User: A lysine on an exposed turn, the kind that typically carries the cofactor in lipoyl domains, marks one edge of this site. The target is the lipoyl-binding domain-containing protein of Vagococcus acidifermentans.

Target sequence: MNDMKQQVTYPQLSQKSDKGMLVAWHKEVGQPVTAGEVLYEVETEKAVHQIESLYSGILAEVLKEEGEELTNGDILALIEEVVS

Starting nanobody: QVQLQESGGGLVQAGGSLRLSCAASERIVNALAMGWFRQGPGKEREFAAAITLAFGHTYYADSVKGRFTISRDNDKNTVYLQMNSLKPDDTAVYYCAAFRSLGRYGRLSPSNVAYWGQGTQVTVSS

Modelled complex:
Amino acid sequence: MNDMKQQVTYPQLSQKSDKGMLVAWHKEVGQPVTAGEVLYEVETEKAVHQIESLYSGILAEVLKEEGEELTNGDILALIEEVVS
Amino acid sequence: QVQLQESGGGLVQAGGSLRLSCAASERIVNALAMGWFRQGPGKEREFAAAITLAFGHTYYADSVKGRFTISRDNDKNTVYLQMNSLKPDDTAVYYCAAFRSLGRYGRLSPSNVAYWGQGTQVTVSS
């Protein structure tokens, strides 16, 4: 039985390329995540943004740590969706 | 090892101003922000102000908003705290802090701090 792994990607927060700084994770590896809940926070020049998860499942892997720079399209994490 | 050195403390009359500085001995690659905590007589150490190192967003405790201004000079690894309209209740040891994380929703606490300064005394007389 293979669970689907979904890529958590850093969304485009403006029409121009928008660099960010990952400032807080709201979940740890192994914790459940529900679609719509805040998963992480990112600082940009304009503001600190709370970014919601698009997926429900288990946070399987973290690929960016707090303090790392983000660019549009970067993959921050993998969520393991359980398809029943 | 990173060291934080505060300066600019002292004795001032109520209504007066002081400017604190905190210089880091080297660039702190794992810090997201720098700022200040303070500890008054018989009180717990409490957050006062912080500024992020990447984009310069600022955070203030309610007790100091509108009176204190934090700023930075990243080229000098230094942050400044301009303290205006000082009150006797502002009397405290002010500790510089370098934060490893900002906490959820910007709730900064001592647990978010990687490096502490030694502290500088600010005394506000009535």
């Amino acid at each position: 039985m293979n669970d689907m792994k979904q890529q958590v990607t850093y969304p485009q927060l403006s029409q121009k390329s928008d660099k960010g700084m990952l400032v807080a994770w709201h979940k740890e590896v192994g914790q459940p995540v529900t679609a719509g809940e805040v998963l992480y926070e990112v600082e940009t020049e304009k503001a600190v943004h709370q970014i919601e998860s698009l997926y429900s499942g288990i946070l399987a892997e973290v690929l960016k740590e707090e303090g790392e720079e983000l660019t549009n399209g970067d993959i921050l994490a993998l969520i393991e969706e359980v398809v029943s | 090892q990173v060291q934080l050195q505060e300066s600019g403390g002292g004795l001032v009359q109520a209504g007066g101003s002081l400017r604190l500085s905190c210089a880091a001995s080297e660039r702190i690659v794992n810090a997201l922000a720098m700022g200040w905590f303070r500890q008054g007589p018989g009180k717990e150490r409490e957050f006062a102000a912080a500024i992020t190192l990447a984009f310069g967003h600022t955070y203030y405790a309610d007790s100091v908003k509108g009176r204190f201004t934090i700023s930075r000079d990243n080229d000098k690894n230094t942050v400044y705290l301009q303290m205006n309209s000082l009150k006797p209740d502002d009397t405290a040891v002010y500790y510089c802090a370098a934060f490893r994380s900002l906490g959820r929703y910007g709730r900064l606490s001592p647990s978010n701090v990687a490096y502490w300064g030694q502290g500088t005394q600010v005394t506000v007389s009535s």

How do they meet?

Model: All structures here are computed, and every verdict on binding comes from a prediction of the interface, not a measurement. Numbering runs sequentially along each chain, without an antibody scheme.

That lysine is the target's Lys46. The binder's CDR2 loop meets the stretch from Glu43 to Ala47 through Thr52, Phe55 and His57. Leu32 in CDR1 and Leu102 in CDR3 share the target's Val23, while Arg104 and Tyr105, also in CDR3, reach its His26. Each trial is compared with the reference, the best design so far.

User: What does the swap L102V do to the binder?

Model: It is predicted to bind more weakly. Leu102 rests against the target's Val23, and with valine there is no reliable pose. The shorter side chain may fail to reach its hydrophobic partner.

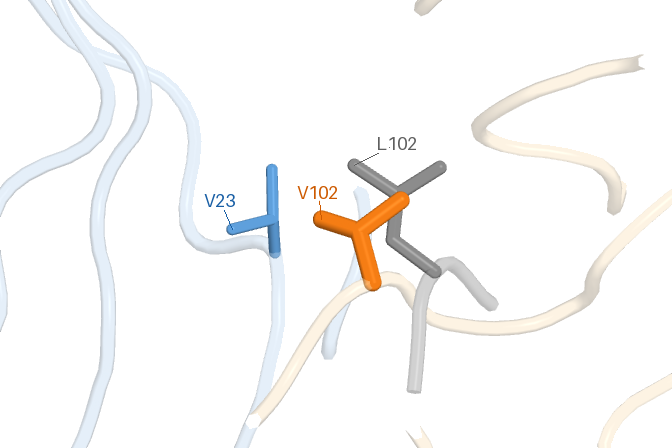
L102V beside the target's Val23, with the old side chain gray, the new one orange and target residues blue. Dashes in these pictures mark polar contacts in a single prediction; some don't hold up in repeat predictions, and the text doesn't count them.

User: What about V29S in CDR1, with A54K and F55Y in CDR2?

Model: This design is predicted to bind more tightly and becomes the reference. Ala54 only grazes the target, whereas Lys54 lies along its Met21 and forms a salt bridge with its Glu69. Tyr55 keeps phenylalanine's contacts with the target's Glu43, Thr44 and Glu45 but loses Gly20. Position 29 makes no steady contact either way, and the binder's Leu102 gains a backbone hydrogen bond to Val23. The charge pairing is an attractive explanation, but no swap is isolated.

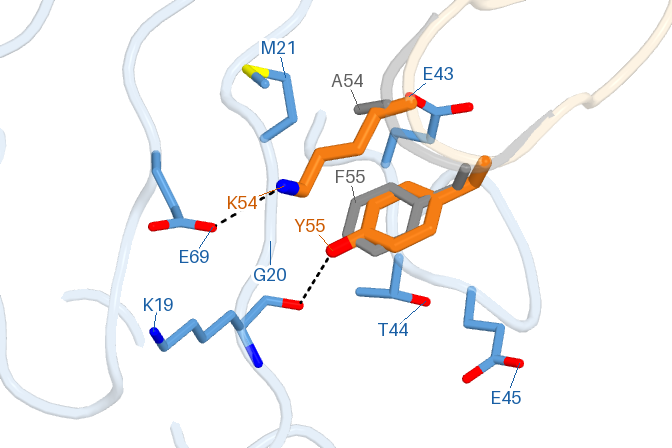
F55Y and A54K near the target's Met21, Glu43, Thr44, Glu45 and Glu69.

User: And L32D with G103N?

Model: The pair is predicted to bind far more weakly, with no dependable pose. Leu32 covers the target's Met21, Val23 and Gly67, a largely nonpolar patch where burying a charge would be costly. Gly103 in CDR3 only brushes the target's Ala24 and Glu41, but may give the loop a bend it needs. Either swap could be responsible.

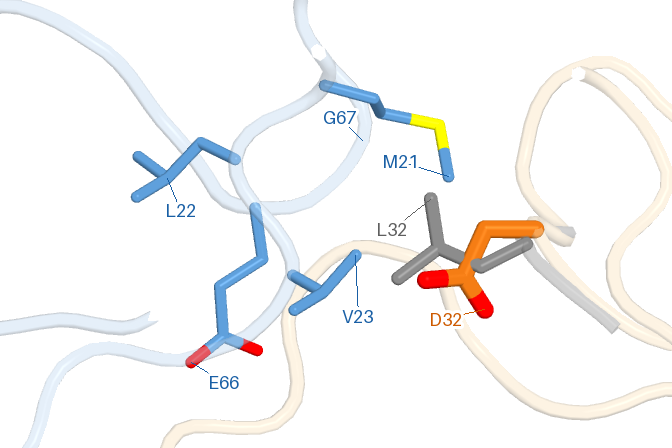
L32D near the target's Met21, Val23 and Gly67.

User: How do R104L and Y105S fare?

Model: Weaker binding is predicted. Leu104 still touches the target's His26 but lacks arginine's hydrogen bond to that residue's backbone. Ser105 hydrogen-bonds through backbone to the target's His26 and Glu41, yet gives up tyrosine's packing on His26 and Gln50. The binder's Ser101 also leaves the target's Glu66. The new bond apparently cannot cover these losses.

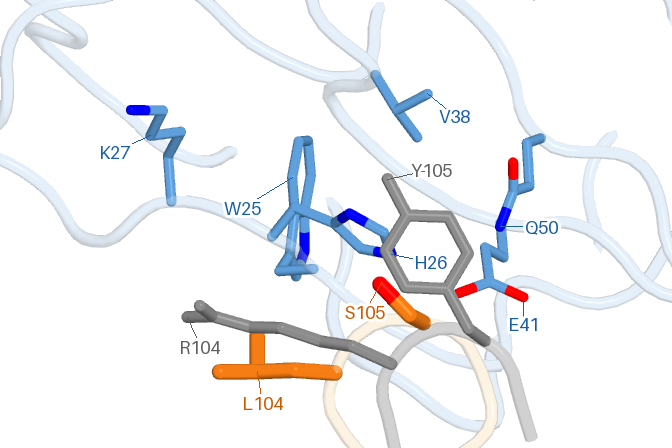
Y105S and R104L near the target's His26, Glu41 and Gln50.

User: What happens with Y55A, L102M and Y105L?

Model: The variant is expected to bind far more weakly, and its placement is uncertain. The swaps remove the rings lying on the target's Glu43 to Glu45 stretch and on its His26, and alter the partner of its Val23. With so much disturbed, the blame cannot be divided.

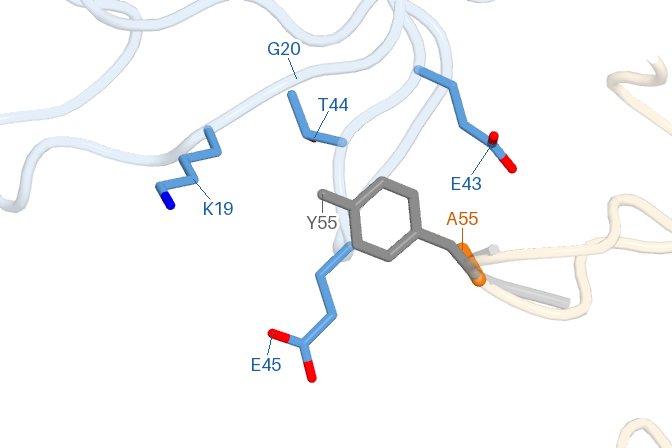
Y55A, laid onto the reference pose, near the target's Glu43, Thr44 and Glu45.

User: Suppose CDR3 takes G103L, Y105F and G106N.

Model: That is predicted to bind more weakly. Leu103 gains packing on the target's Ala24, but Phe105 holds none of tyrosine's contacts, and Asn106 finds no steady partner where glycine skims the target's Glu41. The binder's Leu32 loses Gly67, Ser101 loses Glu66, and Arg104 loses its hydrogen bond to His26. Replacing the flexible glycines may reshape the loop, so the missing hydroxyl need not be the cause.

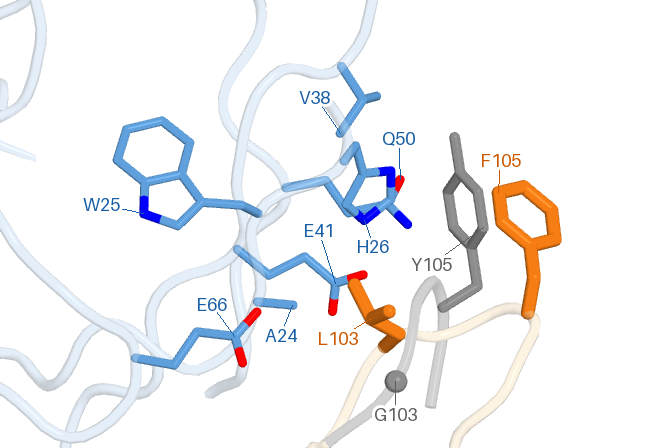
G103L and Y105F near the target's Ala24, His26, Glu41 and Gln50.

User: What about Y55F with H57E?

Model: Predicted binding is much weaker, and no convincing pose emerges. His57 sits against the target's Glu43, Lys46 and Ala47 and hydrogen-bonds to the backbone of Glu45. Glutamate there would face acidic neighbors, despite the nearby lysine. Since the starting design docks with Phe55, H57E is the likelier culprit, though it is not tested alone.

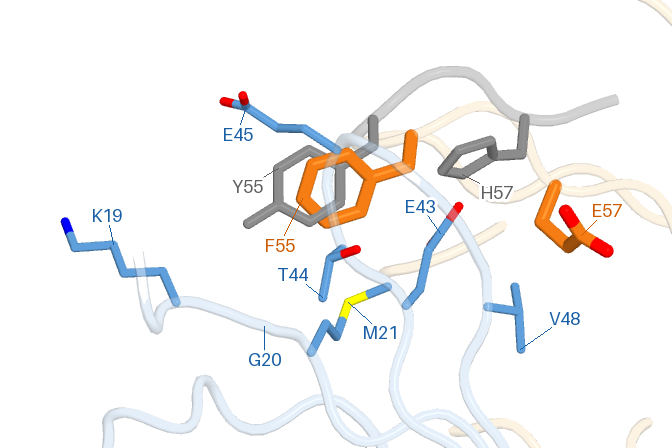
H57E and Y55F near the target's Glu43, Thr44 and Glu45.

User: And Y55L alone?

Model: It is modelled to bind more weakly. Leucine touches the same target residues as tyrosine, Glu43 to Glu45, and the binder's Leu32 even gains the target's Glu66. The contacts do not explain the loss, though a broad ring with a polar tip may suit this exposed turn better.

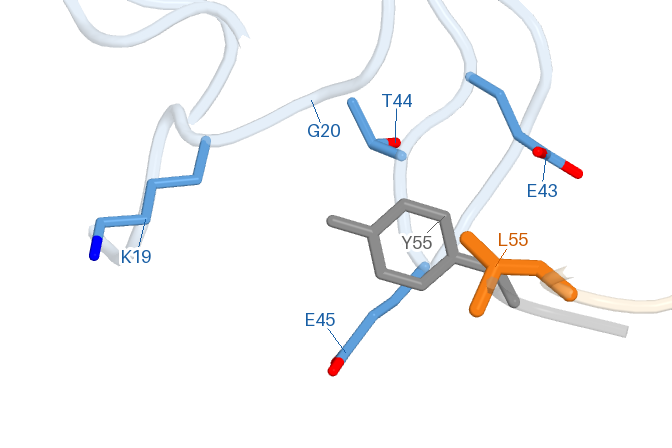
Y55L against the target's Glu43, Thr44 and Glu45.

User: What does Y105R do?

Model: With arginine, the binder is predicted to bind more weakly. It keeps the backbone hydrogen bond to the target's Glu41, still packs on Gln50 and adds a hydrogen bond there, but loses His26. Tyrosine's ring against that histidine seems worth more than the extra polar contact.

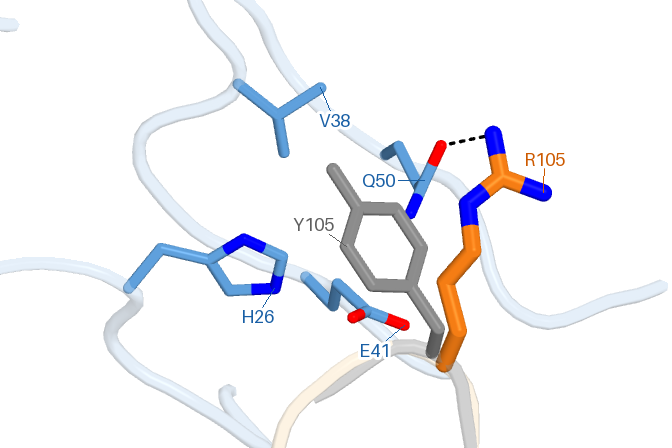
Y105R near the target's His26, Glu41 and Gln50.

User: How about Y59N in CDR2, with S101R and G106N in CDR3?

Model: Far weaker binding is predicted, without a trustworthy pose. Tyr59 and Gly106 make only glancing contact with the target's Val48 and Glu41, respectively, while Ser101 nestles against its Glu66. Arginine could complement that acid but may be too bulky for the space. The other swaps could also contribute.

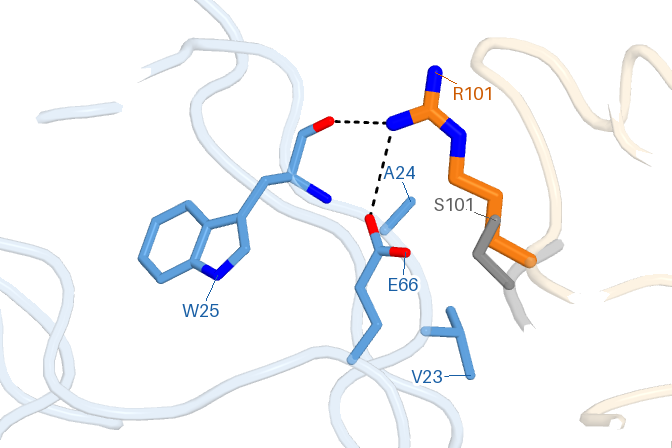
S101R near the target's Val23, Ala24 and Glu66.

User: What does L102V do on the current reference?

Model: Here it is predicted to bind far more weakly, again with no reliable pose. Leu102 now both packs on the target's Val23 and pairs with its backbone. Valine branches right next to the main chain, which might disturb that pairing as well as shorten the reach.

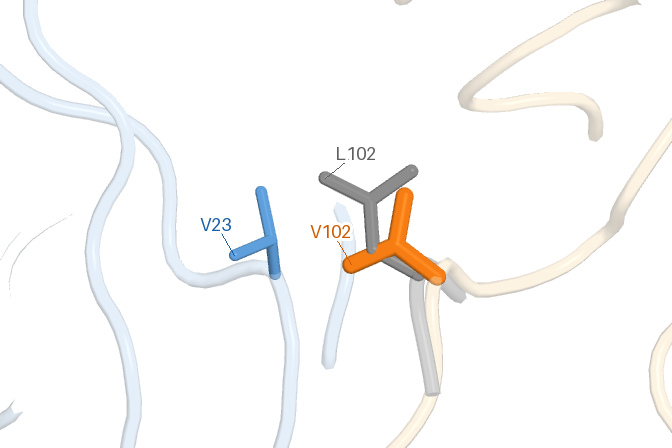
L102V beside the target's Val23.

User: And L32Y?

Model: This too is expected to bind much more weakly, and the complex has no settled arrangement. Leu32 fits against the target's Met21, Val23 and Gly67, and a tyrosine ring probably crowds that spot.

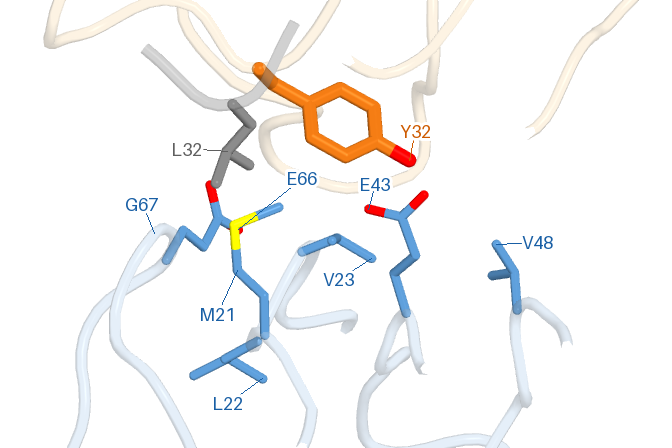
L32Y near the target's Met21, Val23 and Gly67.

User: What about L32V?

Model: Valine is predicted to bind more tightly, giving a new reference. It keeps the target's Val23, releases Met21 and Gly67, and picks up Glu66. The contacts alone do not account for the gain, but a compact hydrophobic residue may let the surrounding loops settle more comfortably. That would fit the results with tyrosine and aspartate.

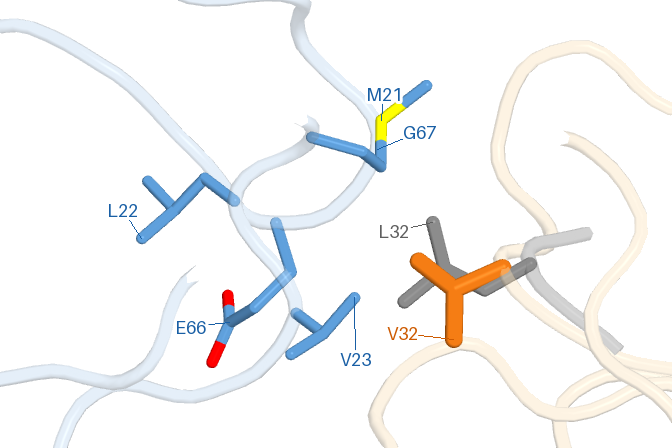
L32V near the target's Met21, Val23, Glu66 and Gly67.

User: What comes of L102S?

Model: The prediction is far weaker binding, with no credible pose. Serine could in principle make the same backbone bond to the target's Val23, but cannot supply leucine's nonpolar surface. Together with valine's results, this suggests that both length and hydrophobicity matter.

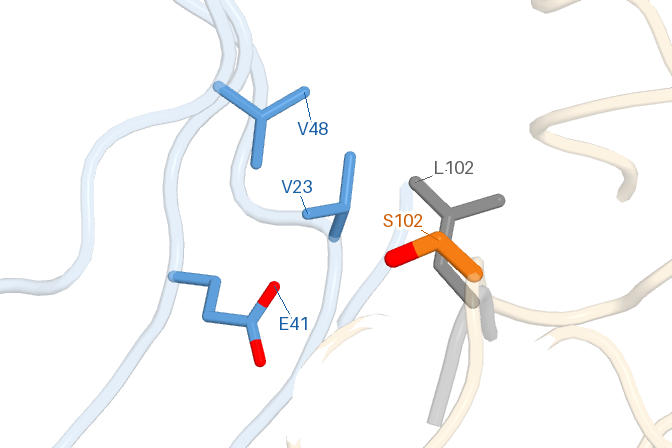
L102S near the target's Val23, Glu41 and Val48.

User: And Y55H?

Model: Histidine is predicted to bind more weakly. Like leucine, it retains the target's Glu43, Thr44 and Glu45, so the contacts leave the difference unexplained. A ring alone is apparently not enough, and tyrosine's size or hydroxyl may matter.

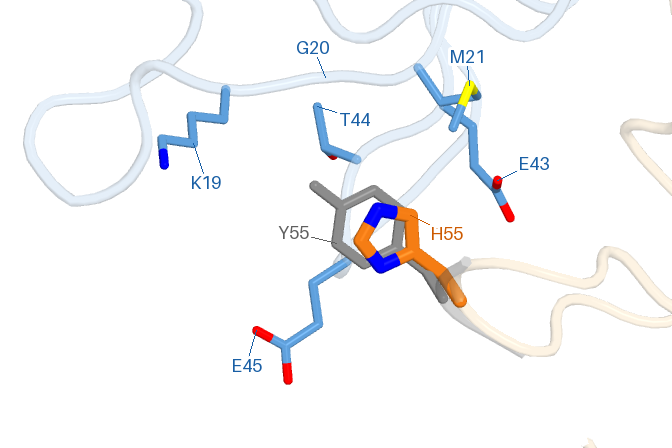
Y55H against the target's Glu43, Thr44 and Glu45.

User: What if Y55L comes with R104W?

Model: Together they are predicted to bind far more weakly, and the pose becomes uncertain. Y55L alone costs less on the previous reference, so tryptophan probably adds to the damage. It is bulky and may be unable to reproduce Arg104's hydrogen bond to the backbone of the target's His26.

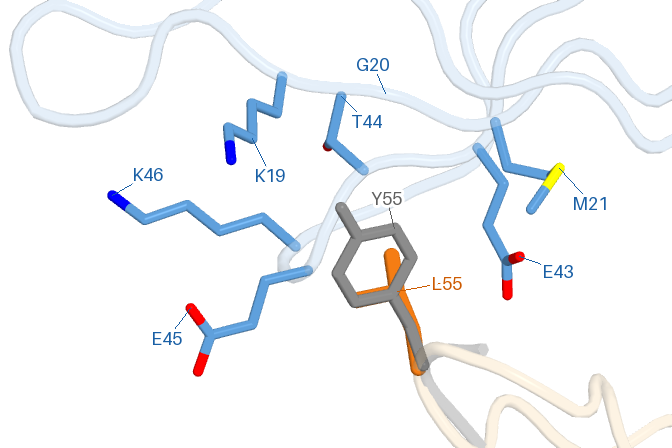
Y55L, laid onto the reference pose, near the target's Glu43, Thr44 and Glu45.

User: How do G106I and P110E in CDR3 fare?

Model: They are predicted to bind more tightly, and this design becomes the reference. Where Gly106 hardly meets the target's Glu41, Ile106 packs on its Val48, adding a hydrophobic contact. Position 110 has no steady contact before or after. Isoleucine is the more direct explanation, although replacing proline could help through loop shape.

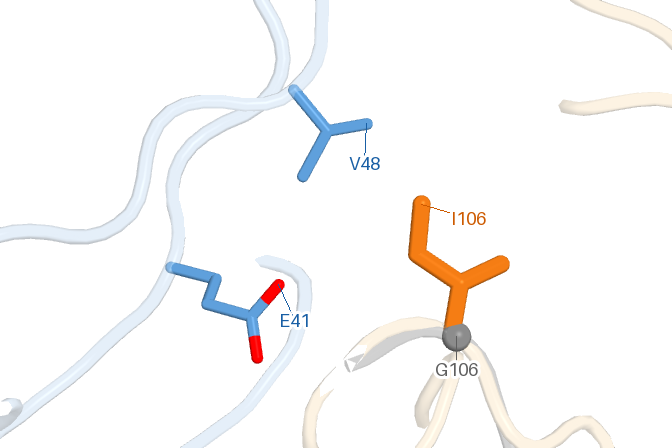
G106I near the target's Glu41 and Val48.

User: What about Y55K, with R100L and S101D in CDR3?

Model: That combination is expected to bind much more weakly and yields no dependable pose. Lysine removes the ring from the target's Glu43 to Glu45 stretch. Arg100 lightly touches the target's Glu66, while Ser101 packs on it and by now hydrogen-bonds to the backbone of Val23. Removing a positive charge and adding a negative one beside Glu66 plausibly causes repulsion, but the effects cannot be separated.

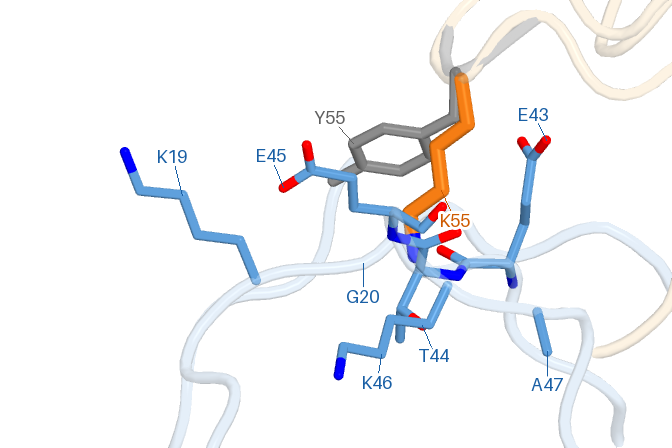
Y55K, laid onto the reference pose, near the target's Glu43, Thr44 and Glu45.

User: And I106W?

Model: Tryptophan is predicted to bind more weakly. It still packs on the target's Val48, and the binder's His57 gains hydrogen bonds to the backbone of Lys46 and Ala47. Those contacts do not explain the decline; the large ring may simply fit less well than isoleucine.

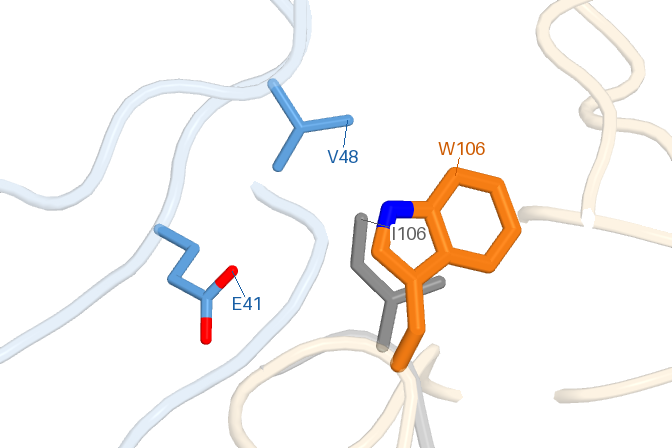
I106W near the target's Glu41 and Val48.

User: Which design is best overall?

Model: The one carrying V29S, L32V, A54K, F55Y, G106I and P110E. It is predicted to bind far more tightly than the start, and its interface is modelled with confidence.

Final sequence: QVQLQESGGGLVQAGGSLRLSCAASERISNAVAMGWFRQGPGKEREFAAAITLKYGHTYYADSVKGRFTISRDNDKNTVYLQMNSLKPDDTAVYYCAAFRSLGRYIRLSESNVAYWGQGTQVTVSS

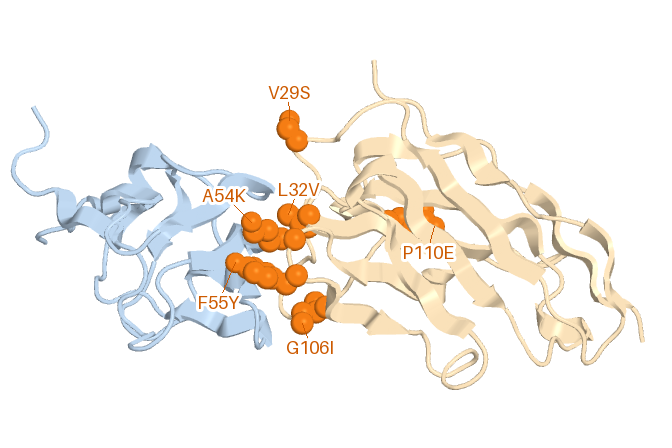
The final complex, with the target pale blue, the binder pale orange and side chains that differ from the start as orange spheres.

User: What does this target want from a binder?

Model: The predictions favor well-sized hydrophobic residues on the target's exposed valines: Val32 and Leu102 against Val23, and Ile106 against Val48. On its acidic side they favor Tyr55 across Glu43 to Glu45, Thr52 and His57 hydrogen-bonding to Glu43, and Lys54 paired with Glu69. In CDR3 they favor a small Ser101 beside the target's Glu66, with Arg104 bonding to the backbone of His26 and Tyr105 lying against His26 and Gln50. Support for Lys54, His57, Ser101 and Arg104 comes only from contacts and combined swaps.

They disfavor shortening Leu102, replacing either tyrosine, and large rings at binder positions 32 and 106. Less certainly, they disfavor acids at 32, 57 and 101 and replacing Gly103. Extra hydrogen bonds do not by themselves bring tighter predicted binding.